The target was a nucleotidyltransferase domain-containing protein from Pseudanabaena.

Target sequence: MSKTALELTLHERKAYCPARNLDSLQDEARWTEAWKIVHKIASLLRDRYRTKQIIVFGSLTNKERFTRYSDIDLAISGLTFKQFYQAVDDIELLARDFKVDLVNLDRCRQSVAERINREGLAI

Starting minibinder sequence: MSQAERFRREREEQVRMLLRRLARDGMPERVIAVVRRLARAAPDDASPEELFLQIIRRVRADFGDRLVQALKAHIQEAAEEFDASQ

This is the structural model for those sequences.
């Protein structure tokens, strides 16, 4: 006795057709949404601050690594101390459906700077 | 001196200045305890900015936005005091 795709549970659908599953579709949709938010963040940062660089890093730069649980990792430069914390607040309001990890590229630890250099995508 | 050693020294001094300011201005002991705990747990090579962002996020999560504005002002003042002392 066999089941059709319409009769399968969510788990059985993954096993029956492993190249295409609901988790992969959700992860891809989240990745697409994350990039839309990143572009809005970039516009906000350029409009309100004299941001010199905006760099995306982490799993968002690799669709296969990005999941619905992934954070958005951004590095920025050219902001004062006060501006940086104001930017954090502005971004949290704009991107309330995501956790955005914002790094001050001008004063970050070496391991983070090396990761950004290795996998960062300037936008 | 390495960047990590410079960051550690800067971070430790600015945290000391911050804690004095928080105590002087009557910040709740629960908030001060969070600051101490996160400062003790900071990676040896973390910058002051990385630590203070972590502190701001934790205080916002635990106590809400009202205390965060006062905390940010004290952090900025501690950083300015540190710069003036160099």
């Amino acid at each position: 006795m066999s089941k059709t795709a319409l009769e399968l549970t969510l788990h059985e659908r993954k096993a029956y057709c492993p190249a295409r599953n609901l988790d992969s579709l959700q992860d891809e949709a989240r990745w697409t949404e994350a990039w839309k938010i990143v572009h809005k963040i970039a516009s906000l940062l350029r409009d309100r601050y004299r941001t010199k660089q905006i760099i995306v890093f982490g799993s968002l730069t690799n669709k296969e690594r990005f999941t619905r649980y992934s954070d958005i990792d951004l590095a920025i430069s050219g902001l004062t101390f006060k501006q940086f914390y104001q930017a954090v607040d502005d971004i949290e309001l704009l991107a309330r459906d995501f956790k955005v990890d914002l790094v001050n590229l001008d004063r970050c630890r070496q391991s983070v700077a090396e990761r950004i250099n290795r996998e960062g995508l300037a936008i | 001196m390495s960047q990590a050693e410079r960051f550690r020294r800067e971070r430790e001094e600015q945290v000391r200045m911050l804690l004095r300011r928080l105590a002087r201005d009557g910040m709740p002991e629960r908030v001060i305890a969070v600051v101490r705990r996160l400062a003790r747990a900071a990676p040896d090579d973390a910058s002051p900015e990385e630590l203070f962002l972590q502190i701001i996020r934790r205080v916002r999560a635990d106590f809400g936005d009202r205390l965060v504005q006062a905390l940010k002002a004290h952090i900025q003042e501690a950083a300015e005091e540190f710069d003036a002392s160099q």

Every structure described here, and every gain, loss or lack of change in binding, was computed rather than measured.

## Design 1: L53M

Leu53, in helix 3 of the starting binder, rested against the target's Phe84 and Val88. The substitution L53M was predicted to stabilize the complex, and this design became the current lead. Met53 touched the same residues, so its longer, more flexible side chain may simply have fitted this hydrophobic patch better.

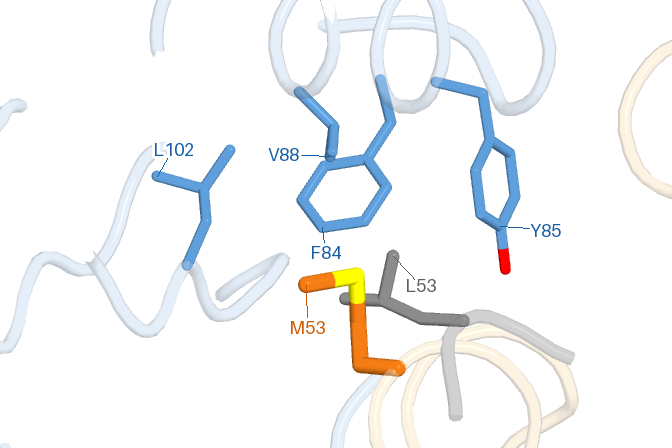
L53M, with the old side chain in gray, the new one in orange, and target Phe84, Tyr85, Val88 and Leu102 in blue. Throughout, dashed lines are the polar contacts of just the one model drawn; some don't hold up in repeat predictions, and the text doesn't count them.

## Design 2: Q3F, E10Y, R57A, I75H

In the current lead, Gln3 grazed target Asp106 and Cys108, Glu10 formed a salt bridge with target Arg107, Arg57 paired with target Asp71 and Asp101, and Ile75 lay against target Tyr85. Computed binding went down sharply when all four were replaced. No reliable bound structure emerged. Removing the salt bridges may have contributed, but no single substitution could be blamed.

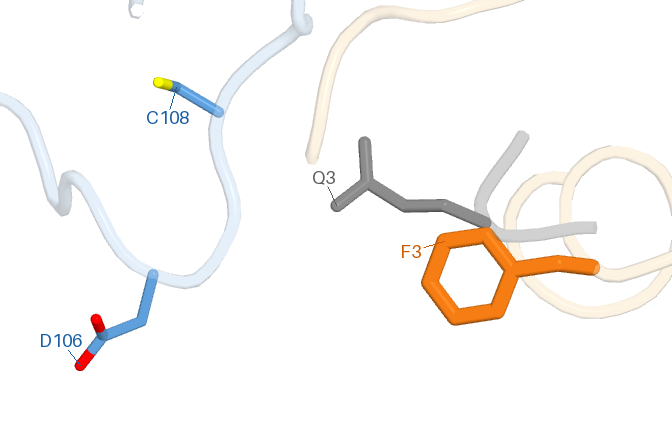
Q3F beside target Asp106 and Cys108.

## Design 3: D45L, E49R

The binder's loop residue Asp45 touched target Arg109, while Glu49 in helix 3 lay among target Phe81, Phe84 and Tyr85 and formed a salt bridge with Arg107. Together, D45L and E49R were predicted to impair binding severely. The binder could not be placed with confidence, plausibly because position 49 now presented a positive charge to the target's arginine.

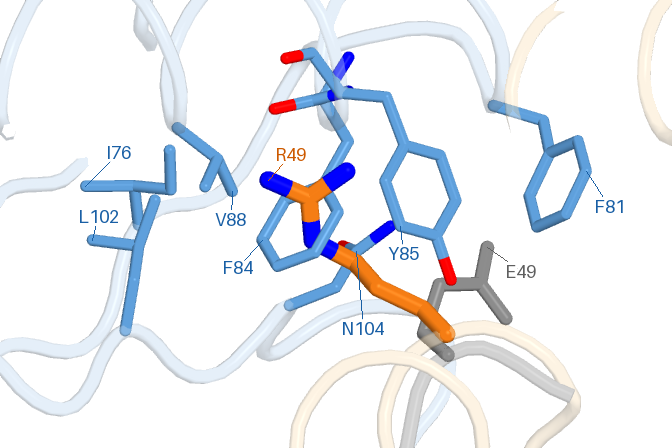
E49R overlaid on the earlier design's pose, with target residues including Phe81, Phe84, Tyr85 and Asn104.

## Design 4: Q3R, E10Q, S47T, M53A

Binder Gln3 sat at the edge of target Asp106 and Cys108. Glu10 and Ser47 of the binder held target Arg107 by a salt bridge and a hydrogen bond to its backbone, respectively, and Met53 covered target Phe84 and Val88. The four substitutions were predicted to destabilize the complex greatly, leaving its arrangement uncertain. Alanine at position 53 would cover little of the hydrophobic patch, although its effect was not isolated.

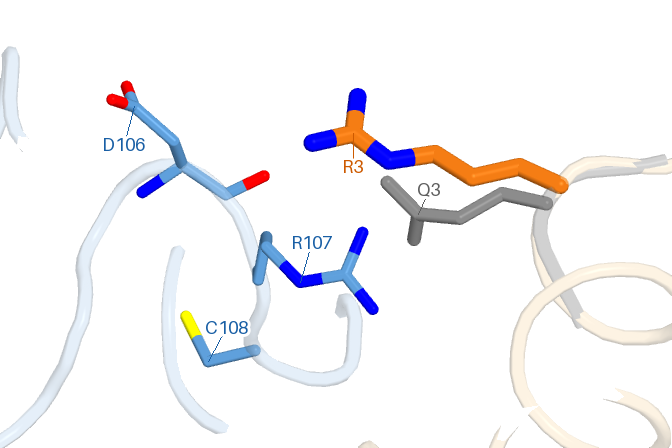
Q3R overlaid on the earlier design's pose, near target Asp106, Arg107 and Cys108.

## Design 5: F7W, Q76V

Phe7 in binder helix 1 leaned on target Arg107 and Cys108, whereas Gln76 in helix 4 only brushed target Tyr85, Gln86 and Asp89. With F7W and Q76V, computed binding went up, and both joined L53M in the current lead. Trp7 offered a larger ring to the same partners, and Val76 settled against target Tyr85. Better packing at either site could have accounted for the gain.

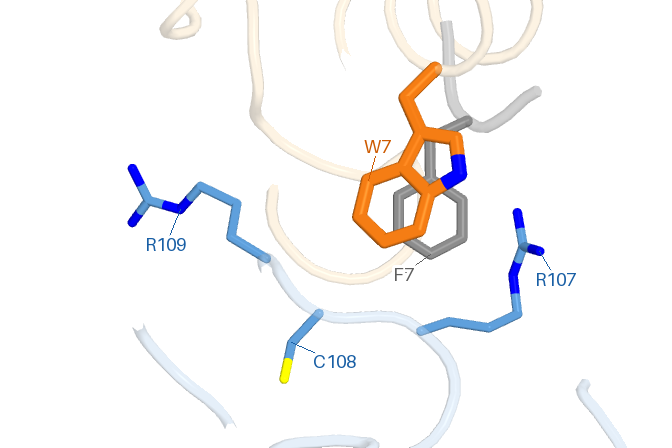
F7W beside target Arg107, Cys108 and Arg109.

## Design 6: I56R

Ile56, in binder helix 3, made a hydrophobic contact with target Tyr85. I56R was predicted to improve binding greatly and was carried forward. Arg56 formed salt bridges with target Asp89 and Glu92, which lay about a helical turn apart. Arginine probably had both the reach and the charge to use an acidic patch that isoleucine could not.

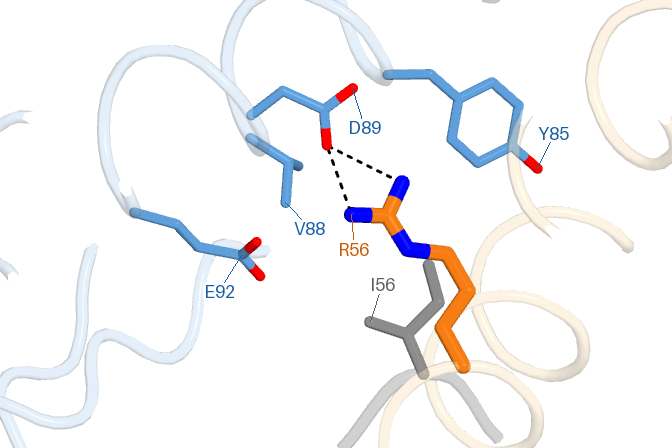
I56R with target Tyr85, Val88, Asp89 and Glu92.

## Design 7: E10Q, V15T, V68Y, E80A

Binder Glu10 paired with target Arg107, and Glu80 in helix 4 paired with target Lys82 while touching Phe81. Neither Val15 nor Val68 of the binder made lasting contact. The combined substitutions were predicted to stabilize the complex, and all four entered the current lead.

Tyr68 donated a hydrogen bond to target Glu92, Ala80 rested on target Lys82, and Thr15 remained out of contact. Binder Gln10, Gln14, Pro48 and Glu49 now gathered around target Phe81. These gains apparently outweighed the lost salt bridges, including that between binder Arg60 and target Glu92, but the credit could not be divided among the substitutions.

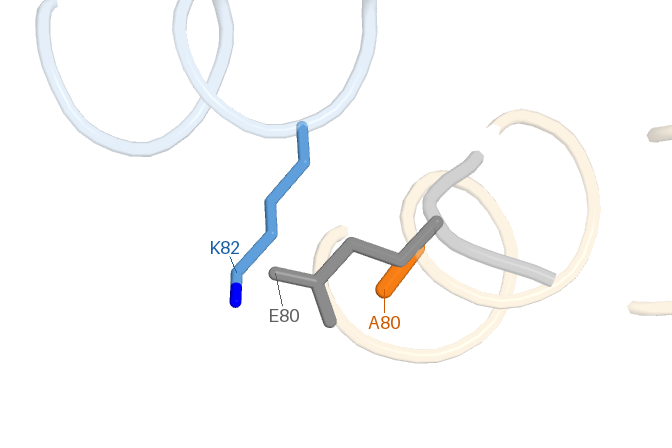
E80A beside target Lys82, with the old binder overlaid on the new pose.

## Design 8: Q14R, A46L, E49Q, R60Y

Binder Gln14 touched target Phe81, while Ala46 and Arg60 scarcely reached target Arg109 and Glu92, respectively. Binder Glu49 lay against target Phe81 and Phe84, hydrogen-bonded to Asn104 and paired with Arg107. Replacing all four sent computed binding steeply down.

Arg14 gained a hydrogen bond to target Tyr85, but Leu46 and Tyr60 found no steady partners. Gln49 lost both the hydrogen bond and the salt bridge, and binder Trp7 and Ser47 no longer packed against target Arg107. Neutralizing position 49 was a likely cause, though it was not tested alone.

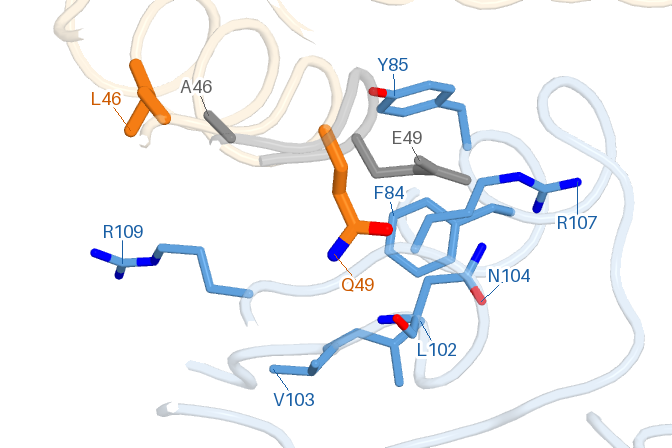
E49Q and A46L, with target residues including Phe84, Asn104, Arg107 and Arg109.

## Design 9: E49K

Here the only change was to binder Glu49, the partner of target Asn104 and Arg107. E49K was predicted to destabilize the complex severely, and no dependable pose was found. Lysine cannot accept a hydrogen bond as a carboxylate does and would be expected to repel Arg107, which suggested that this site needed a negative charge.

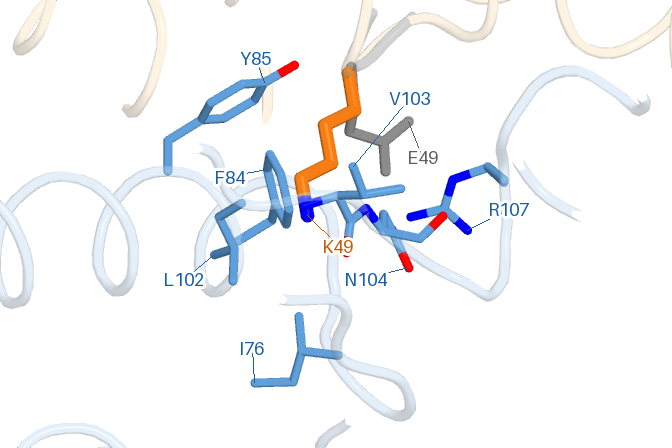
E49K overlaid on the earlier design's pose, with target residues including Phe84, Asn104 and Arg107.

## Design 10: R60Q

Arg60, in binder helix 3, by now made only a glancing contact with target Glu92. R60Q left computed binding essentially unchanged and was not retained. Gln60 had no steady partner, but probably little was lost, because binder Arg56, Tyr68 and Lys72 already engaged that glutamate.

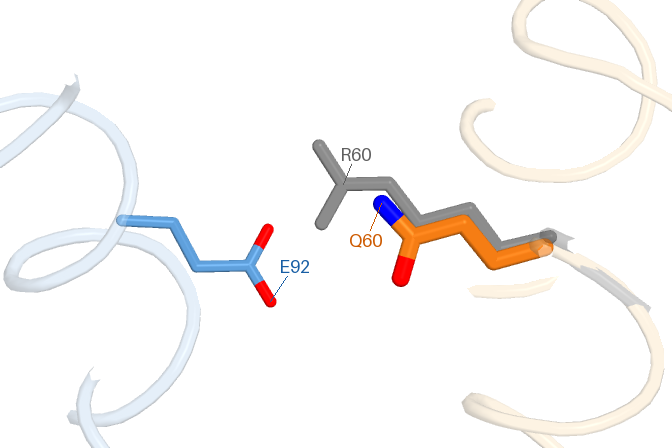
R60Q near target Glu92.

## Design 11: E50Y

Glu50, in binder helix 3, lay against target Cys108 and Arg109 and hydrogen-bonded to the latter's backbone. E50Y was predicted neither to improve nor to impair binding appreciably, so the current lead stood. Tyr50 made no lasting contact, and binder Ser47 lost its hydrogen bond to the backbone of target Arg107. These loop interactions seemed to contribute little, perhaps because water could replace the hydrogen bonds.

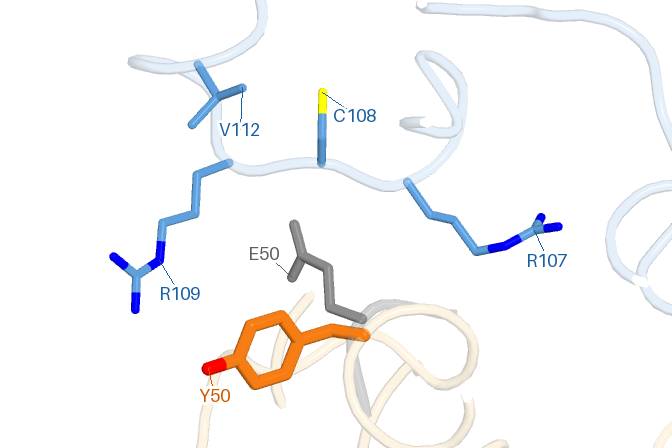
E50Y with target Arg107, Cys108, Arg109 and Val112.

## Design 12: F52L

Phe52 in binder helix 3 packed against target Tyr85. Computed binding stayed about level with F52L, which was not adopted. Leu52 preserved the contact, suggesting that a hydrophobic side chain sufficed here without an aromatic ring.

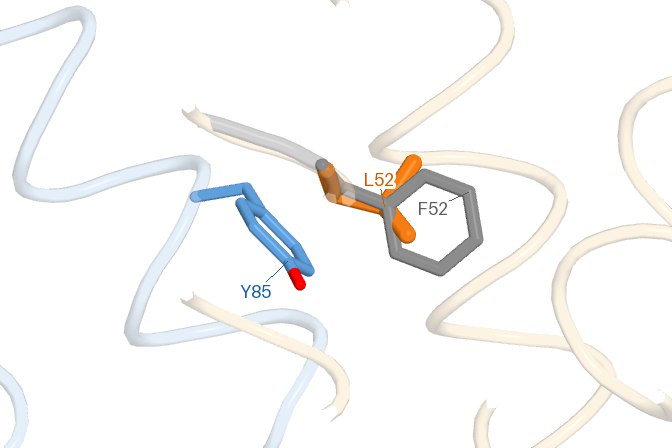
F52L beside target Tyr85.

## Design 13: A80G

Ala80, in binder helix 4, rested on target Lys82. A80G had little effect on the predicted stability of the complex, and the current lead kept alanine. Gly80 hardly reached the lysine, so the methyl group's contact was probably a minor one.

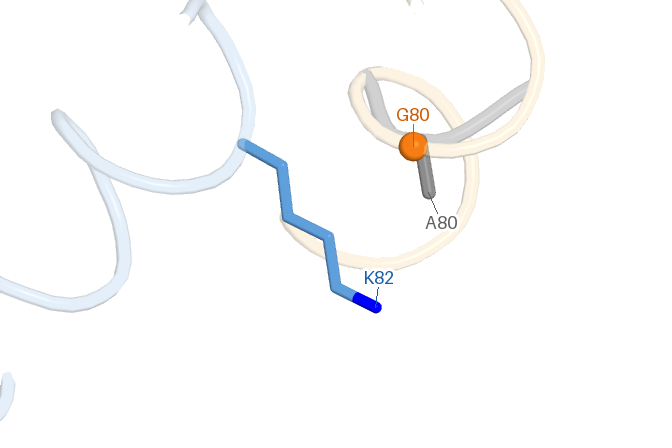
A80G beside target Lys82.

## Design 14: D83R

Near the end of binder helix 4, Asp83 hydrogen-bonded to target Thr80 and to the backbone of Phe81 and Lys82. D83R was predicted to impair binding greatly. Arg83 still touched target Phe81, but it lost the hydrogen bonds and brought a like charge close to target Arg107. Binder Gln14, Pro48 and Glu49 also lost their contacts with Phe81, and new polar contacts elsewhere did not compensate. Aspartate had probably capped the start of the target helix, where exposed backbone amides favor a small, negative acceptor.

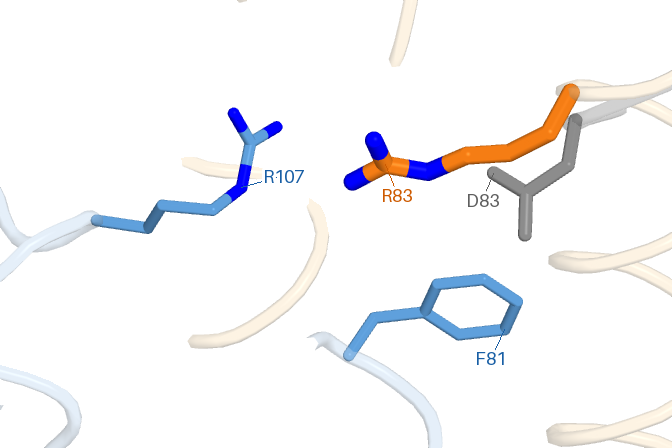
D83R near target Phe81 and Arg107, with the old binder overlaid on the new pose.

## Design 15: P43R, E50Q

The binder's loop residue Pro43 skimmed target Arg109, and Glu50 contacted both that arginine and target Cys108. With P43R and E50Q, computed binding was much as before, and neither was kept. Both new side chains lacked steady contact with the target, again suggesting that this edge of the interface was dispensable.

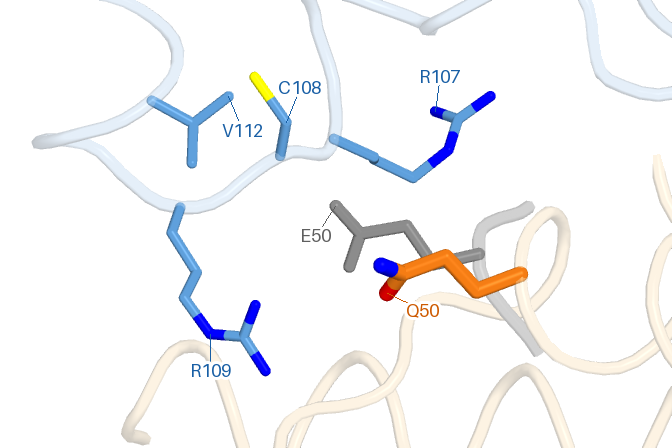
E50Q with target Arg107, Cys108, Arg109 and Val112.

## Design 16: E50D, A79F

Binder Glu50 lay along target Cys108 and Arg109, while Ala79 in helix 4 nestled among target Phe81, Lys82 and Tyr85. The pair of substitutions was predicted to destabilize the complex strongly.

Asp50 only grazed target Arg109, and Phe79 kept contact with target Phe81 and Tyr85 but lost Lys82. Packing also disappeared between binder Glu49 and target Asn104, and between binder Met53 and target Tyr85. Since position 50 had tolerated other replacements, the likelier explanation was that a bulky ring at 79 shifted the interface, although an effect of Asp50 could not be excluded.

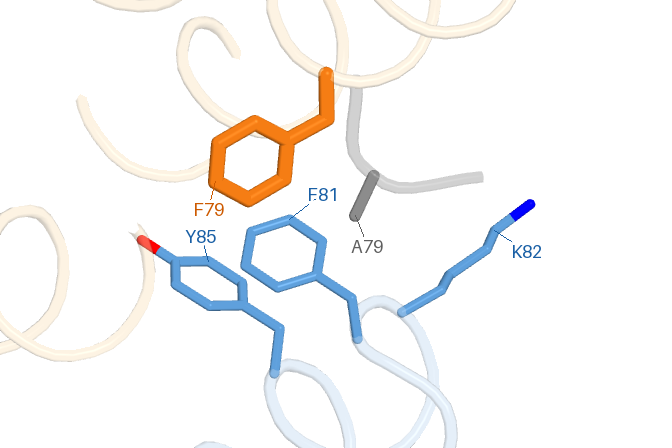
A79F among target Phe81, Lys82 and Tyr85.

## Design 17: E49R

E49R, earlier combined with D45L, was now made alone, replacing the binder glutamate that met target Phe81, Phe84, Asn104 and Arg107. Computed binding went far down, and the binder had no well-defined position. As with lysine, charge reversal beside target Arg107 was the probable reason.

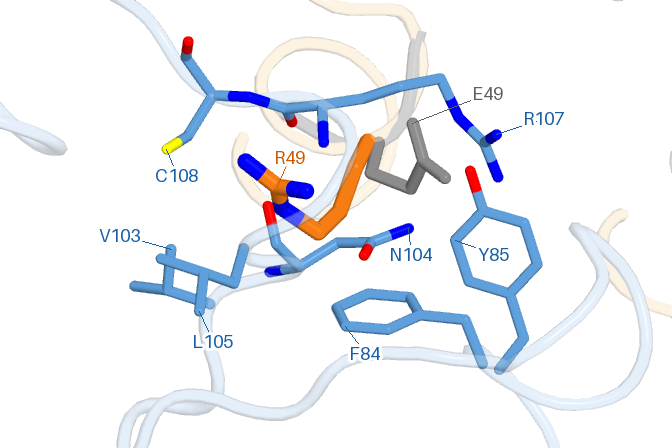
E49R overlaid on the earlier design's pose, with target residues including Phe84, Tyr85, Asn104 and Arg107.

## What the predictions favored

Design 7 was the best overall, with predicted binding far above that of the starting binder. It carried F7W, E10Q, V15T, L53M, I56R, V68Y, Q76V and E80A.

Final sequence: MSQAERWRRQREEQTRMLLRRLARDGMPERVIAVVRRLARAAPDDASPEELFMQIRRRVRADFGDRLYQALKAHIVEAAAEFDASQ

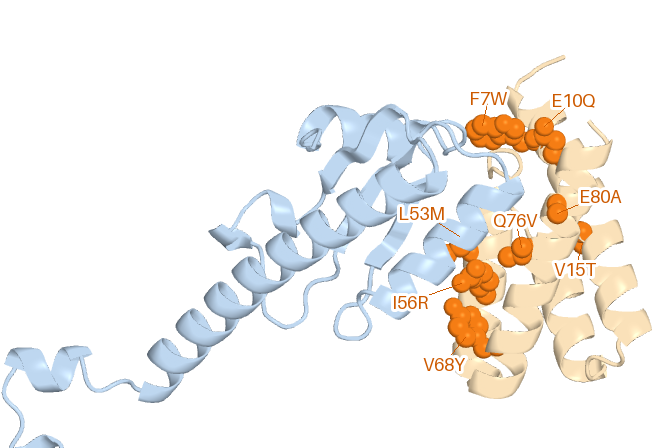
The final complex, with the target in pale blue, the binder in pale orange, and side chains that differ from the start as orange spheres.

The predictions favored a binder that covered the target's Phe81, Phe84, Tyr85 and Val88 with largely nonpolar side chains. On the binder, this meant methionine rather than leucine at 53, phenylalanine or leucine at 52, Ile75 and Val76 against the target's tyrosine, and probably a small residue at 79. Binder Trp7 extended the packing to target Arg107 and Cys108.

Around this core, the predictions favored complementary charges. Arginine at binder position 56 gave the clearest gain from a single substitution, facing target Asp89 and Glu92 alongside binder Lys72 and Tyr68. Binder Glu49 suited target Asn104 and Arg107, and binder Asp83 suited the start of the target helix at Phe81. Binder positions 50, 60 and 80 appeared more forgiving. The changes to avoid were a positive charge at 49 or 83 and, less certainly, a neutral residue at 49, a very short side chain at 53 or a bulky one at 79.